The target was a DUF7006 family protein from Enterococcus casseliflavus, possibly a single domain of it. Its binding site lay mostly on helices and mixed acidic side chains with aromatic and aliphatic patches. The binder was a nanobody, numbered here sequentially along its chain.

Target: MIEIVNNDVFDNAEAYFEYFDKKCVELGKYERNYKVVEEIKKICGEMLEAINAITPDTFFNSVSKILGYDARLQILIEMANEFPMLSSEQVIELSRKEYKSYSKELCGYFLKDVVPHSLYFSVN

Starting nanobody: EVQLVESGGGLVQAGGSLRLFCAASGFILLRYSIAWLRQAPGKRREWVALIRFYKSTSYADSVKDRFTISRDNAKNTVSLQMNSLKPEDTAIYFCARKQFGVIDLWGQGTQVTVSS

Folding the sequences together gives this model.
Amino acid sequence: MIEIVNNDVFDNAEAYFEYFDKKCVELGKYERNYKVVEEIKKICGEMLEAINAITPDTFFNSVSKILGYDARLQILIEMANEFPMLSSEQVIELSRKEYKSYSKELCGYFLKDVVPHSLYFSVN
Amino acid sequence: EVQLVESGGGLVQAGGSLRLFCAASGFILLRYSIAWLRQAPGKRREWVALIRFYKSTSYADSVKDRFTISRDNAKNTVSLQMNSLKPEDTAIYFCARKQFGVIDLWGQGTQVTVSS
């Protein structure tokens, strides 16, 4: 059984994006976070585009992108909060490094657990 | 169903070691951060350690350098290695799943008792 989406953007997109709107307000209280806030807004916009692009033909590609964007957002916010001494650019760079390692495991999960279940049903 | 189950607790002498396990069933740990918390009799539940879905870790000052949290995504488990145990470490240890910065799933807890 696949549970990758049951408490995130697929279950309640309004609450999901509202959470990040609130985080942007909190982070934006400090000038050092301005580029992090811009990056969050950019990623949220790209995620919304991927959601709106979902069709039967684009389903797996769109879902894969959305899962990646979700991880990037969470890492970015956590890095900004944990390293207040780092600049926005340093925080963004650190978050990209952490995501790169994680994305390999996420891709493996997607290919092994998500894609085969969908293909299995379509084969009869 | 969706649950976290702790194991590995027990009685150990001061200075000894113990390894706790947290097994997830009904969901895949890969996308989740997992925390260990503990509660001694008559005290508030306190945070002990966190391992994030991207494997970064954090520890409470009282356990830093003695406890090590790790995850095995292939086995769907998180573990807490506890070394140089002290009587003050006696508590019920809980694992917990974090989503959006909040805990949304708790294990039942496992008792750790450190005798002097």

All structures and binding effects below were computed, so however plausible, they remain unmeasured predictions. Each trial altered the best design so far, called the reference, and its changes were carried forward only if they improved on it.

## Trial 1

The complex bearing F53L, Q99N and F100L was predicted to be tighter than the starting one. In CDR2, Leu53 kept the phenylalanine's packing on target Gln74, Ile75 and Tyr102, giving up Ala71. In CDR3, Asn99 hydrogen-bonded to target Gln74, whereas glutamine had only grazed the surface. Leu100 left target Asp8 and Tyr16, stayed against Tyr19 and Phe20, and gained backbone hydrogen bonds to Tyr19 and Gln74. The smaller side chains may have let CDR3 settle better. All three were carried forward.

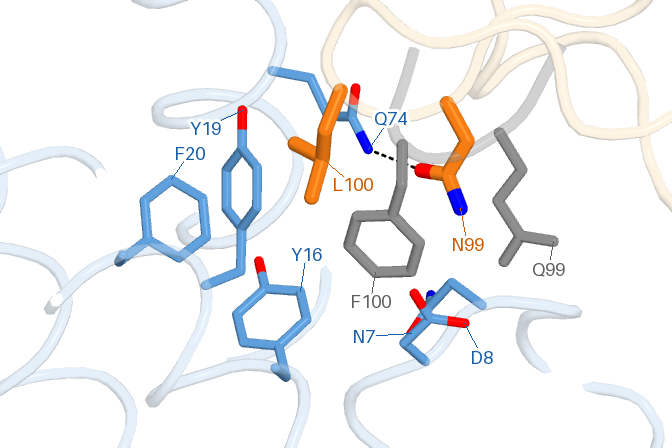
F100L and Q99N near target Tyr19, Phe20 and Gln74, with old side chains gray, new ones orange and target residues blue. The close-ups each come from a single predicted structure, whose polar contacts are dashed; the text follows the consensus of the predictions, so the two can differ.

## Trial 2

For R52K, R97K and N99Y, the predicted verdict was neutral. Lys52 preserved the salt bridge to target Glu82 and added one to Glu78. Binder position 97 went from a glancing contact to no steady one. Tyr99 traded the hydrogen bond to target Gln74 for one to Asp70 and packed against Asn7 and Tyr16. Elsewhere, binder Ser56 lost its bond to target Glu82. Gains and losses may have cancelled, and the reference stood.

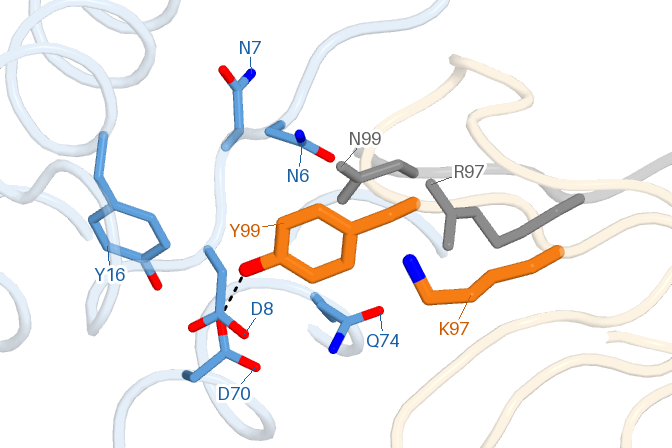
N99Y and R97K near target Asn6, Tyr16, Asp70 and Gln74.

## Trial 3

The L30H, Y32H and S56K variant was expected to bind far less tightly than the reference, and it had no reliable pose. Binder Leu30 had lain against target Tyr102, Leu106 and Tyr109, a hydrophobic patch probably ill suited to polar histidine. The other changes put hydrogen bonds at risk, from binder Tyr32 to the target's Asn6 backbone and from Ser56 to target Glu82.

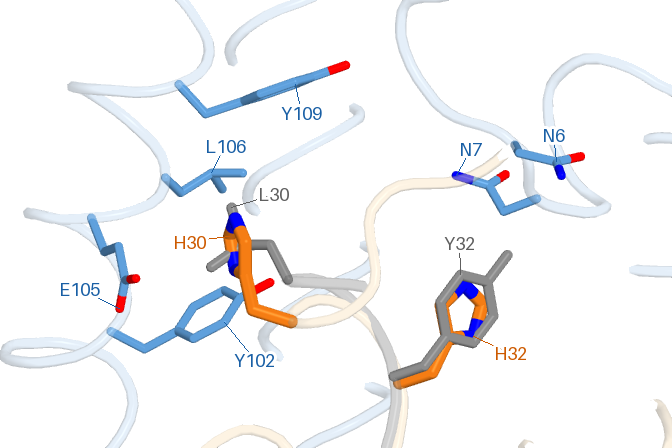
L30H and Y32H laid onto the reference pose, near target Asn6, Tyr102, Leu106 and Tyr109.

## Trial 4

With F27R, I28L and R52K, the modelled hold on the target was much looser, and the binder's placement uncertain. In CDR1, Phe27 had rested on target Asn6 and Ile28 on Tyr109. Since Lys52 had been tolerated in trial 2, suspicion fell on CDR1, where a charge replacing an aromatic ring may have disturbed the loop.

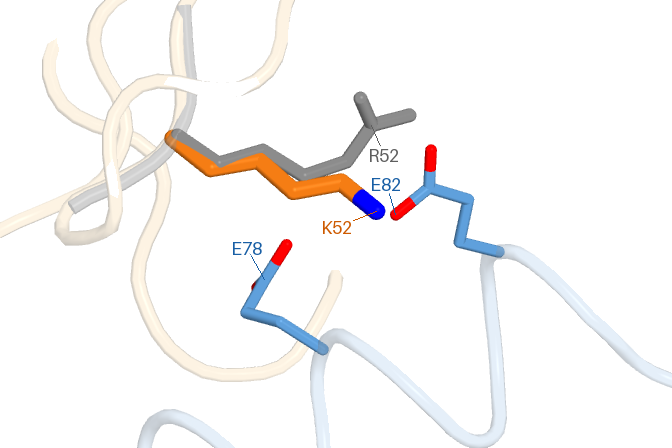
R52K laid onto the reference pose, near target Glu78 and Glu82.

## Trial 5

For R52K, K55G and L100G, binding was predicted to fall steeply, with no dependable pose. Glycine could replace neither binder Lys55's salt bridge to target Glu105 nor Leu100's packing on target Tyr19 and Phe20. It may also have made both loops more flexible and costlier to order.

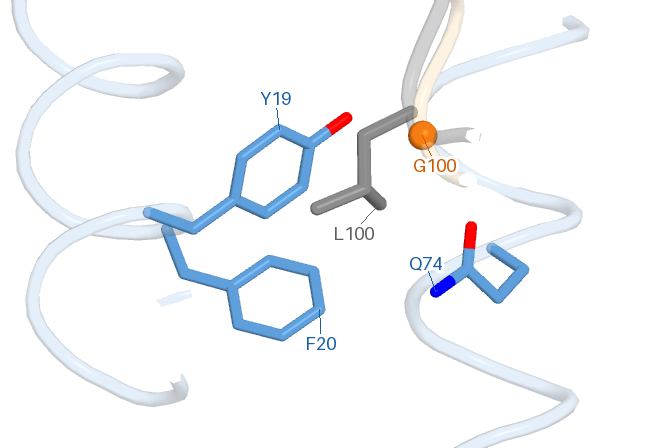
L100G near target Tyr19, Phe20 and Gln74.

## Trial 6

I28L, L53D and K98N made a far looser binder in the prediction, without a settled pose. Binder Ile28 had packed on target Tyr109, and Lys98 had only brushed Glu78. Asp53 was a plausible culprit, putting a negative charge where leucine had met target Ile75 and Tyr102, in an already acidic neighborhood.

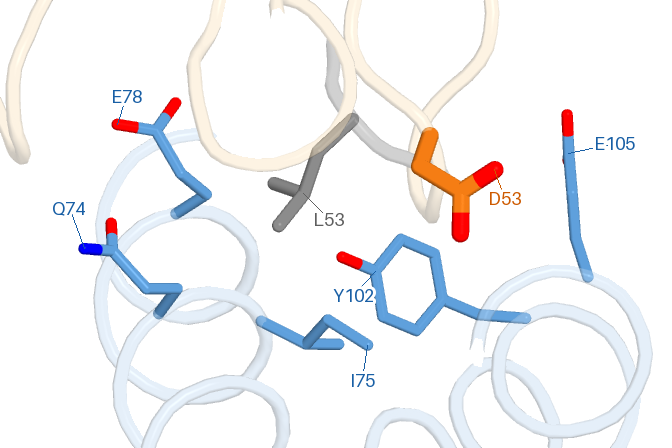
L53D laid onto the reference pose, near target Ile75, Glu78, Tyr102 and Glu105.

## Trial 7

The complex bearing Y32S, R52F and Y54F was predicted to be much looser, and its geometry was uncertain. Binder Arg52 and Tyr54 had both engaged target Glu82, through a salt bridge and a hydrogen bond that phenylalanine cannot make. Ser32 was also probably too short for the tyrosine's bond to the target's Asn6 backbone.

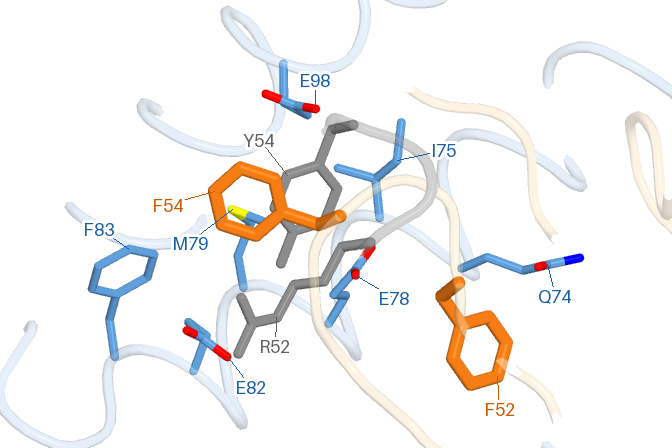
Y54F and R52F near target Ile75, Glu78, Met79 and Glu82.

## Trial 8

For L30I, R31M and R52F, the computed verdict was strongly unfavorable, with no trustworthy pose. The arginine changes removed the charges that had paired binder position 31 with target Asp70 and position 52 with Glu82. Ile30 stayed hydrophobic, though its branching may have fitted less well against target Tyr102 and Leu106.

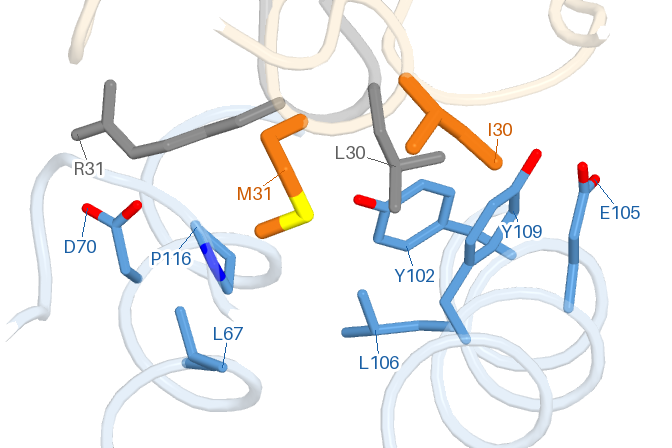
R31M and L30I near target Asp70, Tyr102, Leu106 and Tyr109.

## Trial 9

The I28P, N99Y and G101R variant was expected to bind far more tightly than the reference. Pro28 kept the packing on target Tyr109. Tyr99 replaced asparagine's bond to target Gln74 with one to Asp70, while packing on Asn6, Val9, Phe10 and Gln74. Where Gly101 had hardly reached the target, arginine lay along Ile77, formed a salt bridge with Glu78 and hydrogen-bonded to Asn81.

Because N99Y had brought no net gain among the changes of trial 2, Arg101 was an attractive explanation, but it was never tested alone. All three changes entered the reference.

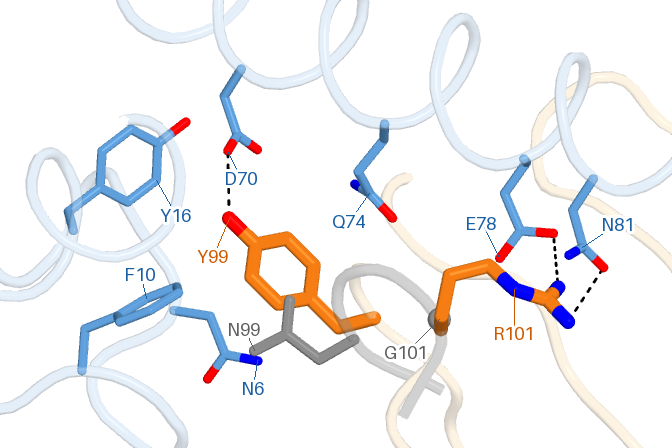
N99Y and G101R near target Phe10, Asp70, Gln74, Glu78 and Asn81.

## Trial 10

With R31M, R52L and L53F, the predicted hold was far looser, and no convincing pose emerged. Binder Arg31 had bonded to target Asp70 and the Ile4 backbone, and Arg52 to Glu82. Phe53 had fitted in the starting design, so losing the charged groups seemed the likelier cause.

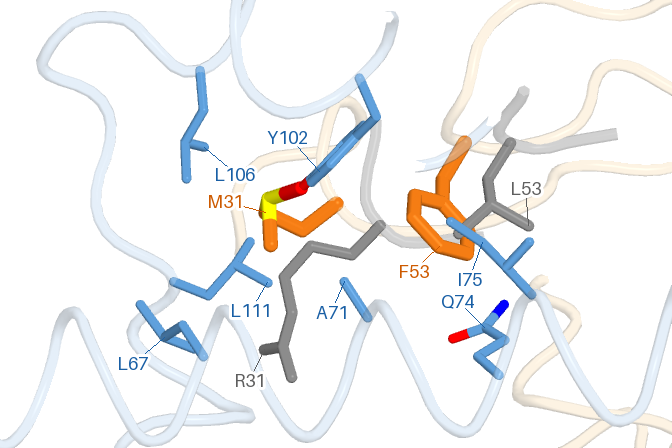
R31M and L53F near target Leu67, Gln74, Ile75 and Tyr102.

## Trial 11

For R52L, L53F and S58Y, binding was predicted to drop sharply. Phe53 regained target Ala71, and Tyr58 reached Glu82, with which serine had made no steady contact. Leu52, however, merely packed on target Glu78. Target Glu82 lost its salt bridge to binder position 52 and its hydrogen bonds to Tyr54 and Ser56, while binder Arg101 sat near the like-charged target Lys23. Extra packing and a new salt bridge from binder Lys98 to target Glu78 apparently could not compensate.

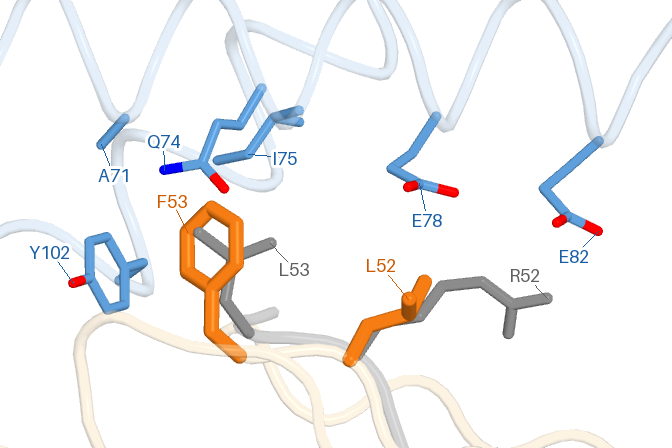
L53F and R52L near target Ala71, Ile75, Glu78 and Glu82.

## Trial 12

R31M, S58Y and V102E gave a much looser binder in the model, with no clear placement. Binder Ser58 and Val102 had made no steady target contact, which pointed to the loss of Arg31's salt bridge with target Asp70. An added negative charge near this acidic site may also have hurt.

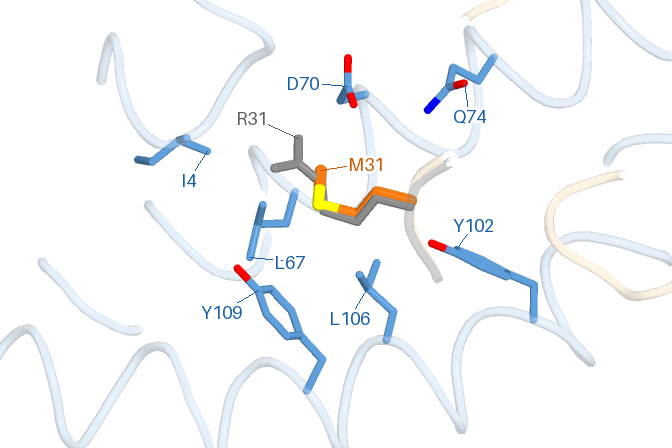
R31M laid onto the reference pose, near target Ile4, Asp70 and Gln74.

## Trial 13

The complex bearing Y32R, S33R and Y99F was predicted to be far looser, and the binder docked differently. Replacing residues that had only skimmed the target, Arg32 and Arg33 formed salt bridges with its Glu105 and Glu78, respectively. Phe99, lacking the hydroxyl to bond with target Asp70, moved to Tyr102, Leu106 and Tyr109. The new contacts thus came at the expense of the original arrangement.

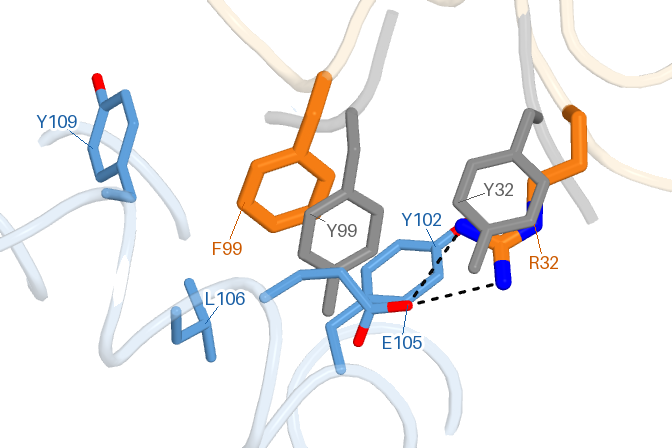
Y99F and Y32R, with the old binder laid onto the new pose, near target Tyr102, Glu105, Leu106 and Tyr109.

## Trial 14

For K55G, S56R and L100G, the predicted verdict was heavily unfavorable, and the pose unreliable. The glycines again removed side chains that had met target Glu105 and the aromatic patch, which now included Phe10. Arg56 could in principle have paired with target Glu82, as serine had through a hydrogen bond, but it did not rescue the variant.

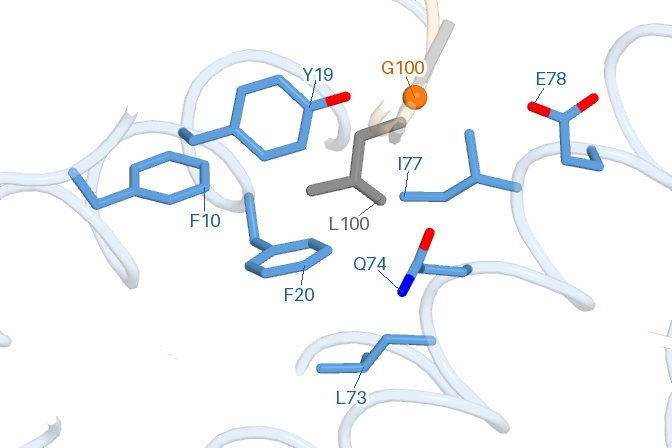
L100G near target Phe10, Tyr19, Phe20 and Gln74.

## Trial 15

The Y32L, Y54H and D104Y variant was expected to bind much less tightly and found no firm pose. Binder Tyr32 had made little contact, but Tyr54 had packed on target Ile75 and Met79 while bonding to Glu82, a span histidine may be too short for. D104Y removed a possible repulsion from target Asp8, but also the carboxylate that had probably supplied a hydrogen bond to Asn6.

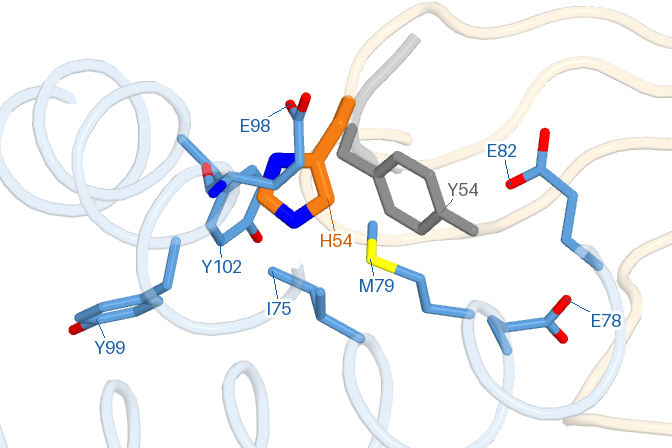
Y54H laid onto the reference pose, near target Ile75, Met79, Glu82 and Glu98.

## Trial 16

With P28W, L53Y and Y54I, the computed hold was far looser, and the binding mode unresolved. Trp28 added bulk where proline had met target Tyr109, and Tyr53 brought a hydroxyl to the patch around target Ile75. Ile54 could not reproduce tyrosine's bond to target Glu82. Any of these could have contributed.

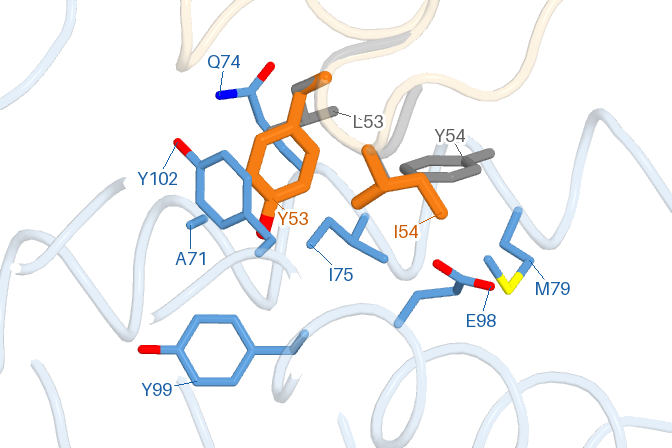
Y54I and L53Y laid onto the reference pose, near target Ile75, Met79, Glu98 and Tyr102.

## Trial 17

For R31K, Y54D and R101I, binding was predicted to fall a long way, with no credible pose. Lys31 kept the charge but perhaps not arginine's reach to both target Asp70 and the Ile4 backbone. Asp54 put a negative charge among target glutamates. Ile101 could make neither arginine's salt bridge to target Glu78 nor its hydrogen bond to Asn81.

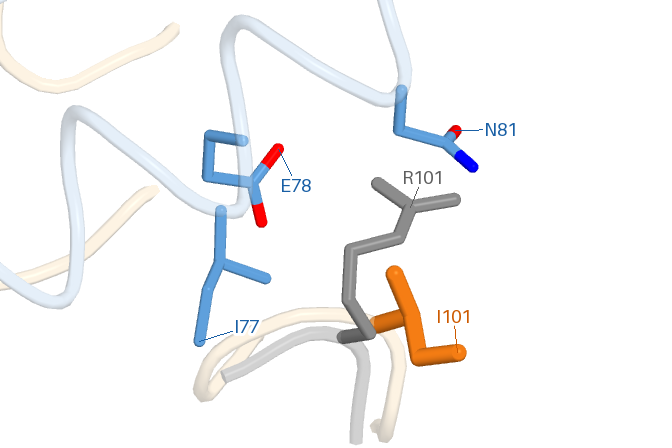
R101I laid onto the reference pose, near target Ile77, Glu78 and Asn81.

## Trial 18

L53F, K55G and L100S were predicted to make a far looser binder, whose position was uncertain. Phe53 had fitted the site before, but Gly55 gave up the salt bridge to target Glu105, and small, polar Ser100 probably left target Phe10, Tyr19 and Phe20 poorly covered. As in trials 5 and 14, the effects at positions 55 and 100 could not be separated.

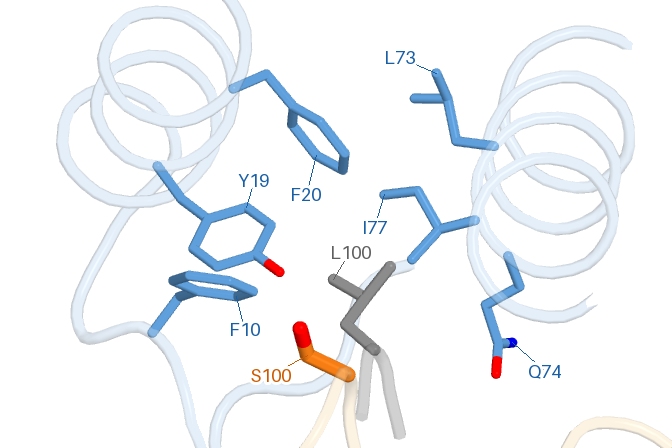
L100S laid onto the reference pose, near target Phe10, Tyr19 and Phe20.

## Trial 19

The complex bearing R52L, S56Y and L100Q was predicted to be much looser and could not be placed reliably. The CDR2 changes replaced a charged and a small polar partner of target Glu82. Gln100 offered roughly leucine's bulk, but its amide was probably a poor match for the target's aromatic patch.

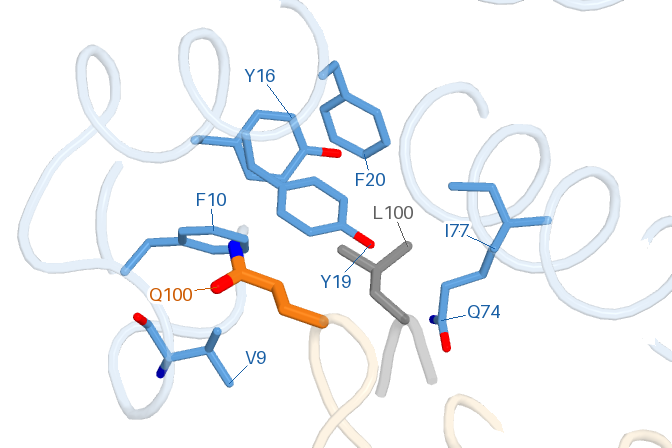
L100Q laid onto the reference pose, near target Phe10, Tyr19 and Phe20.

## What the predictions favor

The best design came from trial 9 and carried I28P, F53L, Q99Y, F100L and G101R relative to the start. It was predicted to bind far more tightly than the starting nanobody, with a confidently modelled interface.

Final nanobody: EVQLVESGGGLVQAGGSLRLFCAASGFPLLRYSIAWLRQAPGKRREWVALIRLYKSTSYADSVKDRFTISRDNAKNTVSLQMNSLKPEDTAIYFCARKYLRVIDLWGQGTQVTVSS

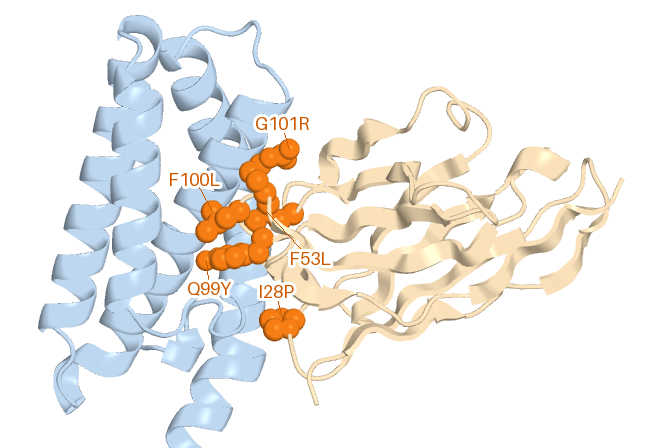
The final complex, with the target pale blue, the binder pale orange and the side chains that differ from the start as orange spheres.

Changes always came in groups, so preferences at single positions are inferences. The predictions favor positive binder side chains facing the target's acids: Arg31 at Asp70, Arg101 at Glu78, Lys55 at Glu105, and Arg52, or possibly lysine, at Glu82. They also favor binder tyrosines that both pack and hydrogen-bond, with Tyr54 joining Ser56 at target Glu82 and Tyr99 reaching target Asp70.

The hydrophobic patches appear to suit leucines: binder Leu30 on target Tyr102, Leu106 and Tyr109, Leu53 on Ile75 and Tyr102, and Leu100 on Phe10, Tyr19 and Phe20. Binder Pro28 suffices against target Tyr109.

The predictions argue against neutralizing the binder's salt bridges, placing acids at its positions 53 or 54, making its leucines polar or tiny, and trading the polar network around target Glu82 for packing alone.